The target is an EfeO-type cupredoxin-like domain-containing protein from unclassified Chloroflexota, and the sequence used may be a single domain of it. Its binding site is made mostly of loops, with a short helical stretch, and mixes aromatic and aliphatic side chains with polar groups.

Target sequence: MTRRRWLAAAALAGLMVIAIGAGQGAADTRGRTIEIDIHYSQFSLRTLTVPAGVPIRFVLVNTDPIDHEWIVGGDAVQARHRTGTEPTHGARPTERSIPAGTTVETVVTFEAPGTYSFVCHLPQHEAYGMVGRIVVSAG

Starting minibinder, 63 residues: MLEEMSKEELVAKLLELKERNAGHMKSPTKALSPEEVKKFTPKVLRFYIRMAQKFEAEERRKQ

All structures and binding outcomes here are computational estimates, and none has been measured.

The starting binder meets the target through a loop carrying Met25, Thr29, Lys30 and Leu32, and through helix 3, carrying Val44, Phe47, Tyr48, Met51 and Phe55. Each candidate makes substitutions in the template, meaning the best binder design so far, and is compared with it.

Q: Predict the consequence of V44D and M51L for target engagement.

A: Engagement is predicted to weaken, so the template stays. On binder helix 3, Val44 rests against target Ile66, and Met51 against target Ser41 and Tyr128. The candidate cannot be placed reliably on the target. Aspartate would put a charge beside a hydrophobic side chain, and branched leucine may fit less well than flexible methionine. Either could be responsible.

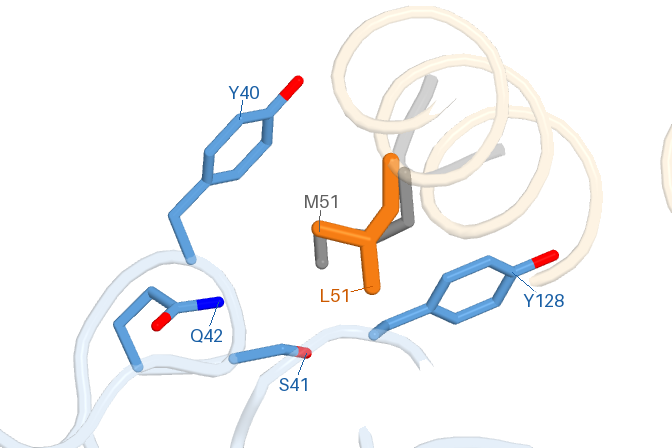
M51L overlaid on the template's pose near target Ser41 and Tyr128, with the old side chain gray, the new one orange and target residues blue. Dashes in these pictures mark polar contacts in a single prediction; the description keeps to bonds found in a majority of the models.

Q: Does the candidate with K30E and F47K bind the target less well than the template?

A: Yes, it is expected to bind less well. In the binder's loop, Lys30 contacts target Arg82, Gly84, His121 and Pro123 and hydrogen-bonds to the backbone of Gly84 and Gln124. Binder Phe47 covers target Tyr40, Asp64, Pro65 and Ile66. No dependable complex emerges, perhaps because one substitution reverses a charge while the other removes a broad nonpolar surface.

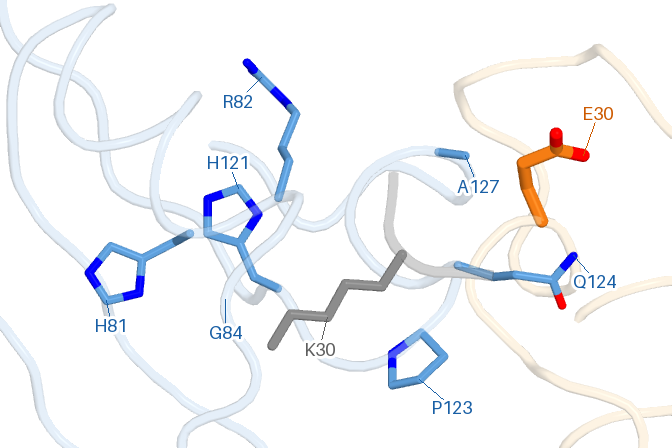
K30E overlaid on the template's pose near target Arg82, Gly84 and Gln124.

Q: If Y48S and M51S were the only differences from the template, would binding remain the same?

A: No, predicted binding decreases, and the bound arrangement becomes uncertain. Binder Tyr48 lies against target Ile66 and His125 and hydrogen-bonds to the histidine, while binder Met51 reaches target Ser41 and Tyr128. Small, polar serines probably leave this face of helix 3 underfilled.

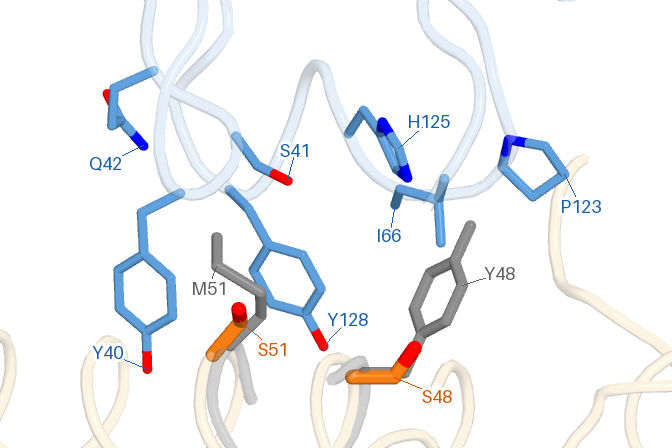
Y48S and M51S overlaid on the template's pose near target Ile66, His125 and Tyr128.

Q: What do T29W and F55L do to target engagement?

A: They probably weaken it. The binder's loop residue Thr29 touches target Gln124, and its helix 3 residue Phe55 meets target Tyr128. Tryptophan may crowd the loop, and leucine gives up an aromatic pairing, but without a trustworthy model of the complex both reasons are inferences.

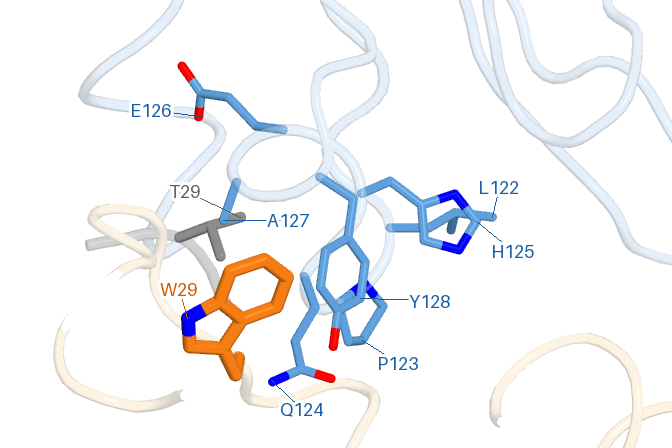
T29W overlaid on the template's pose near target Gln124 and Glu126.

Q: Does the candidate with T29K and M51S bind less well than the template?

A: Yes, its computed binding is weaker, with no settled position on the target. A long, charged lysine replaces the compact threonine beside target Gln124. Serine is probably too short to reproduce methionine's packing against target Ser41 and Tyr128, although the two effects cannot be separated.

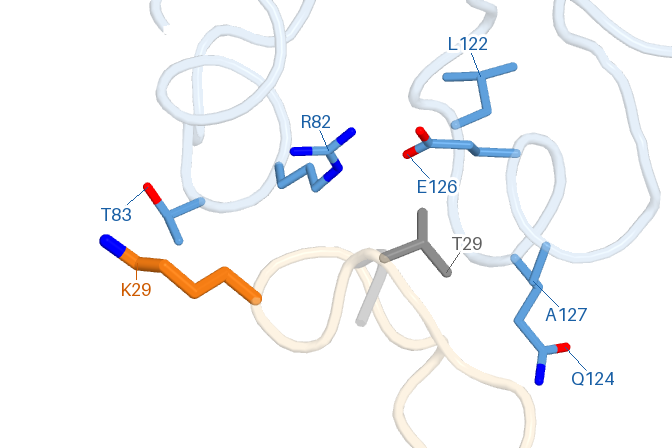
T29K overlaid on the template's pose near target Arg82, Gln124 and Glu126.

Q: If L32M were the only difference, would binding remain the same?

A: Yes, predicted binding is about the same. Methionine sits against target Pro123 and Gln124 just as binder Leu32 does, which suggests that this loop position accepts either hydrophobic side chain of similar size. With no clear gain, the template keeps leucine.

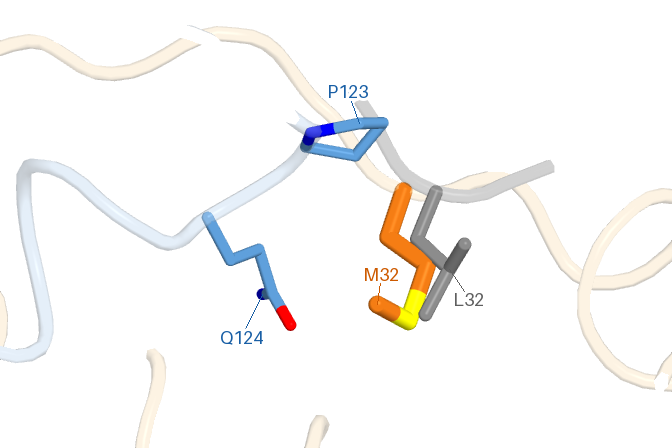
L32M beside target Pro123 and Gln124.

Q: Predict the consequence of M51Y for target engagement.

A: Probably weaker engagement, and here the effect belongs to position 51 alone. Binder Met51 fits against target Ser41 and Tyr128, whereas the tyrosine candidate finds no convincing fit. A rigid ring with a polar tip may be unable to occupy the space that a slender, flexible chain fills.

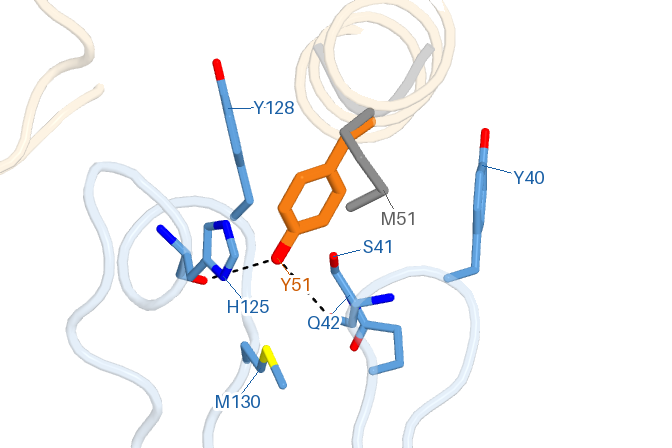
M51Y beside target Tyr40, Ser41 and Tyr128.

Q: Does the candidate with K30W and R50W bind less well than the template?

A: Yes, modelled binding falls, and the new contacts cannot be assigned. Binder Arg50, on helix 3, has no consistent target partner, while Lys30 is closely engaged around target Gly84 and Pro123. A bulky ring at position 30 is therefore the likelier cause, though neither substitution is tested alone.

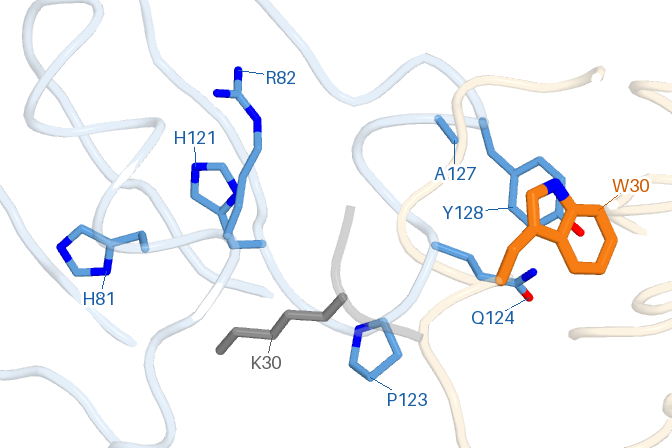
K30W overlaid on the template's pose near target Arg82, His121 and Pro123.

Q: If K30T and F47K were the only differences, would binding remain the same?

A: No, it is expected to decrease, and the binder's placement is unresolved. Threonine probably lacks lysine's reach toward target Gly84, and F47K again removes the ring covering target Pro65 and Ile66. This pair of positions thus fares poorly even without a negative charge at position 30.

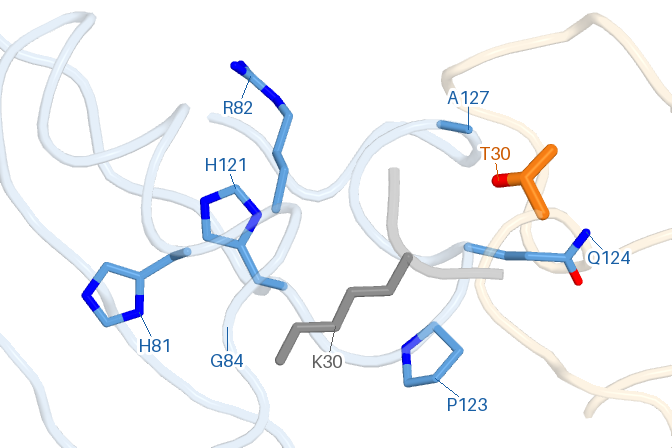
K30T overlaid on the template's pose near target Gly84, Pro123 and Gln124.

Q: How do E36V and M51E affect target engagement?

A: They probably weaken it, leaving no reliable bound structure. Glu36, on binder helix 2, only grazes target Pro123, so valine has little direct contact to disturb. Glutamate at position 51 would press a charge against target Tyr128, plausibly at a cost in lost hydration, but E36V may also contribute.

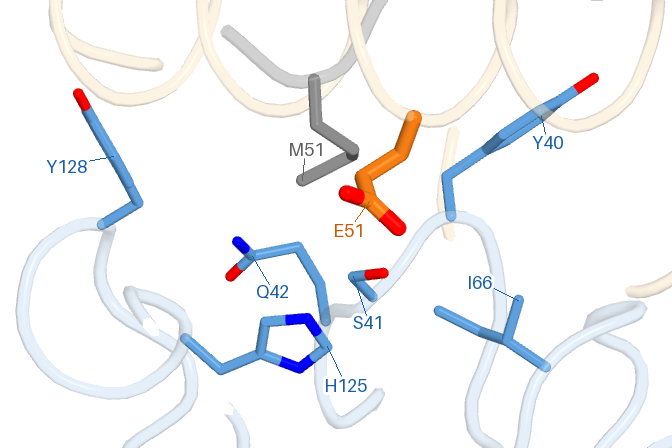
M51E beside target Ser41, His125 and Tyr128.

Q: Does the A52L candidate bind less well than the template?

A: Yes, it is predicted to bind less well. Ala52, on binder helix 3, makes only glancing contact with target Tyr128. A larger hydrophobic side chain could in principle extend that contact, yet leucine yields no credible complex. There may be too little room, since a light contact does not imply an empty pocket.

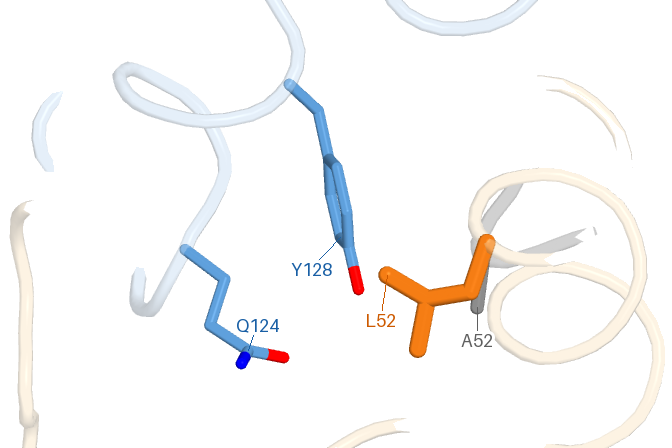
A52L overlaid on the template's pose near target Gln124 and Tyr128.

Q: If K18F and K54M were the only differences, would binding remain the same?

A: No, predicted binding increases greatly, and this candidate becomes the template. On binder helix 1, Lys18 only brushes target Gln124, whereas Phe18 settles against both Gln124 and Tyr128. On helix 3, Met54 turns lysine's marginal contact with target Tyr40 into real packing. Nonpolar side chains probably suit these tyrosine rings better, though neither substitution can be credited alone.

The binder's loop also adjusts. Thr29 shifts from target Gln124 to Glu126, Lys30 gains a hydrogen bond to the backbone of target His81, and the backbone of Leu32 gains one to target Gln124.

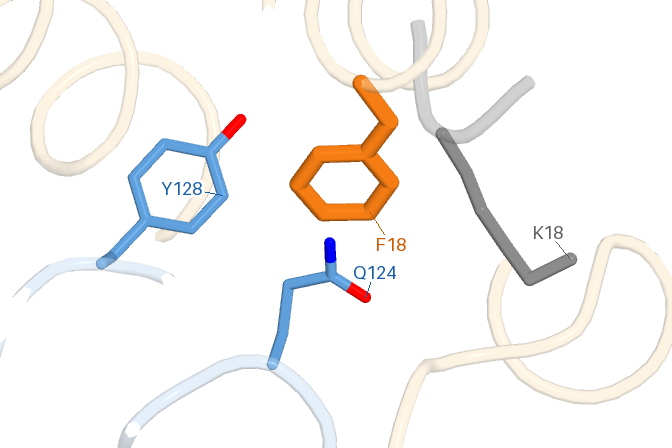
K18F beside target Gln124 and Tyr128.

Q: Predict the consequence of S27E for target engagement.

A: Probably stronger engagement, so S27E joins K18F and K54M in the template. Ser27, in the binder's loop, has no lasting target contact, while Glu27 lightly touches target Arg82. Opposite charges may help, but so faint a contact does not fully explain the gain. Meanwhile, target Tyr128 acquires a hydrogen bond with the backbone of binder Leu17, and loses one with binder Asn21 along with its packing against binder Met25.

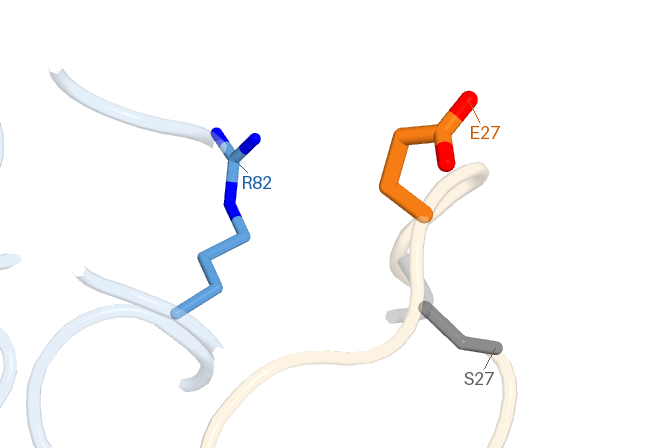
S27E beside target Arg82.

Q: Does the M51W candidate bind less well than the template?

A: Yes, its computed binding is far weaker. Binder Met51 still lies against target Ser41 and Tyr128 in the template, and with tryptophan there is no well-defined complex. The large double ring probably overfills the space, suggesting that hydrophobic character alone is not enough.

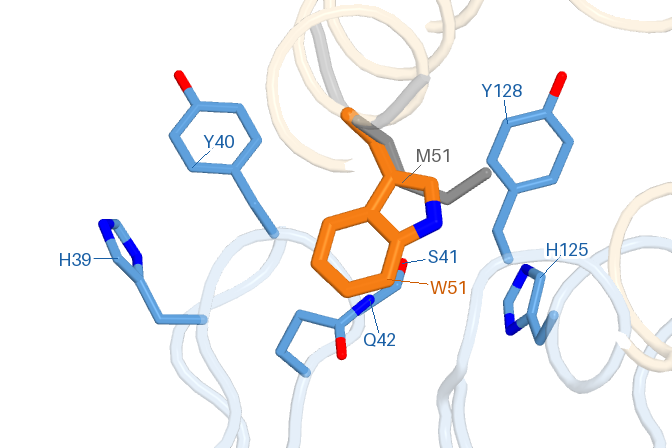
M51W overlaid on the template's pose near target Tyr40, Ser41 and Tyr128.

Q: If M25Y and K30Y were the only differences, would binding remain the same?

A: No, it is predicted to drop sharply. In the template's loop, Met25 rests on target Glu126. Binder Lys30 lies along target Arg82, Thr83 and Pro123 and hydrogen-bonds to the backbone of His81, Gly84 and Gln124. Bulky tyrosines may disrupt this arrangement, but the candidate's placement is too uncertain to show how.

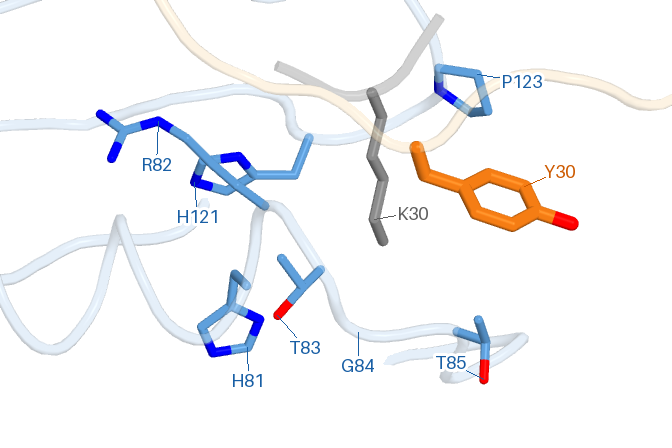
K30Y beside target His81, Arg82, Gly84 and Pro123.

Q: What does M51Y do to target engagement in the current template?

A: Engagement is expected to be much weaker, again without a dependable bound structure. Phe18, Glu27 and Met54 do not make the binder tolerant of tyrosine here. As with tryptophan, a ring seems a poor replacement for methionine against target Ser41 and Tyr128.

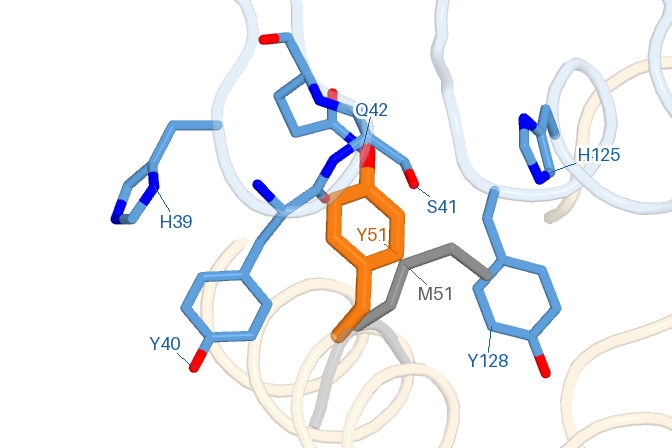
M51Y overlaid on the template's pose near target Ser41, His125 and Tyr128.

Q: Does the candidate with K30L and M51A bind less well than the template?

A: Yes, far less well in the prediction, which gives no clear docking arrangement. Leucine has no side-chain amino group to offer the backbone of target His81 and Gly84. Alanine probably leaves a gap beside target Ser41 and Tyr128. The share of each loss is unknown.

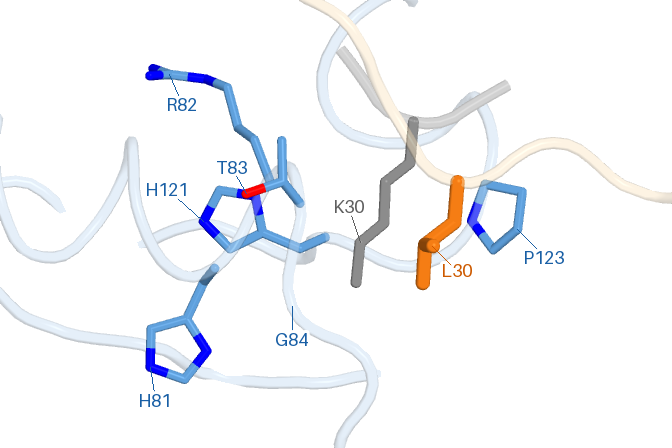
K30L beside target His81, Thr83 and Gly84.

Q: If K30P and A31Y were the only differences, would binding remain the same?

A: No, modelled binding decreases greatly, and the template stays. Binder Pro30 still contacts target Arg82 and Pro123 but loses lysine's hydrogen bonds, consistent with proline having neither a backbone NH nor a side-chain donor. Next door in the loop, Ala31 skims target Pro123 and Gln124, and Tyr31 skims only Pro123. The bond from binder Leu17 to target Tyr128 also disappears. Lost hydrogen bonding is a plausible cause, though A31Y may play a part.

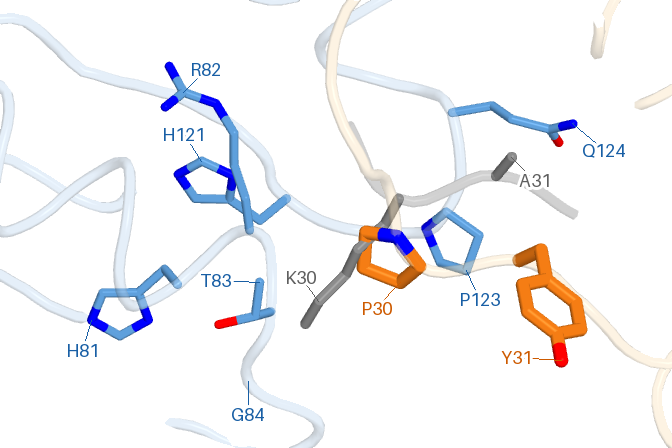
K30P and A31Y beside target Arg82, Pro123 and Gln124.

The best design overall carries K18F, S27E and K54M. It is predicted to bind far better than the start, with a confidently modelled interface.

Final sequence: MLEEMSKEELVAKLLELFERNAGHMKEPTKALSPEEVKKFTPKVLRFYIRMAQMFEAEERRKQ

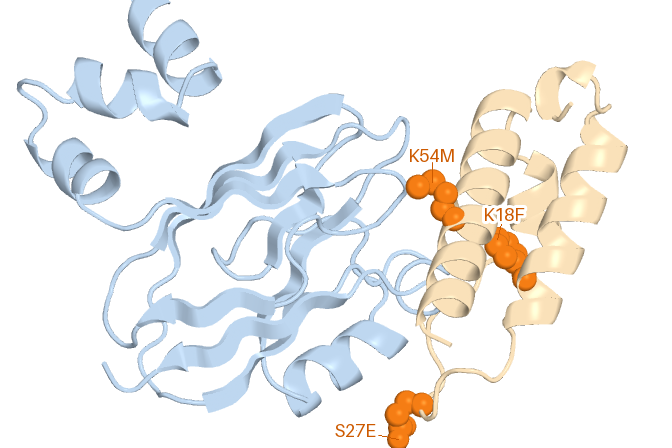
The whole final complex, with the target pale blue, the binder pale orange and the side chains that differ from the start as orange spheres.

For this target, the predictions favor a largely hydrophobic helix face paired with a hydrogen-bonding loop. On binder helix 3, Val44, Phe47 and Tyr48 supply nonpolar and aromatic surface around target Ile66, with Tyr48 also bonding to target His125. Flexible Met51, small Ala52 and aromatic Phe55 meet target Tyr128. Nonpolar Phe18 and Met54, taken together, are preferred to lysines beside target Tyr128 and Tyr40.

In the binder's loop, the predictions favor lysine at position 30, a long hydrogen-bond donor that reaches the target backbone at His81 and Gly84. They also favor glutamate at position 27, near target Arg82, and accept leucine or methionine at position 32.

The clearest things to avoid are tyrosine or tryptophan at binder position 51 and the extra bulk of leucine at 52, each of which lowers predicted binding on its own. Replacing Lys30, shortening Met51, or putting charged or small polar residues at positions 44, 47, 48 or 51 is also disfavored, although that evidence comes only from paired substitutions.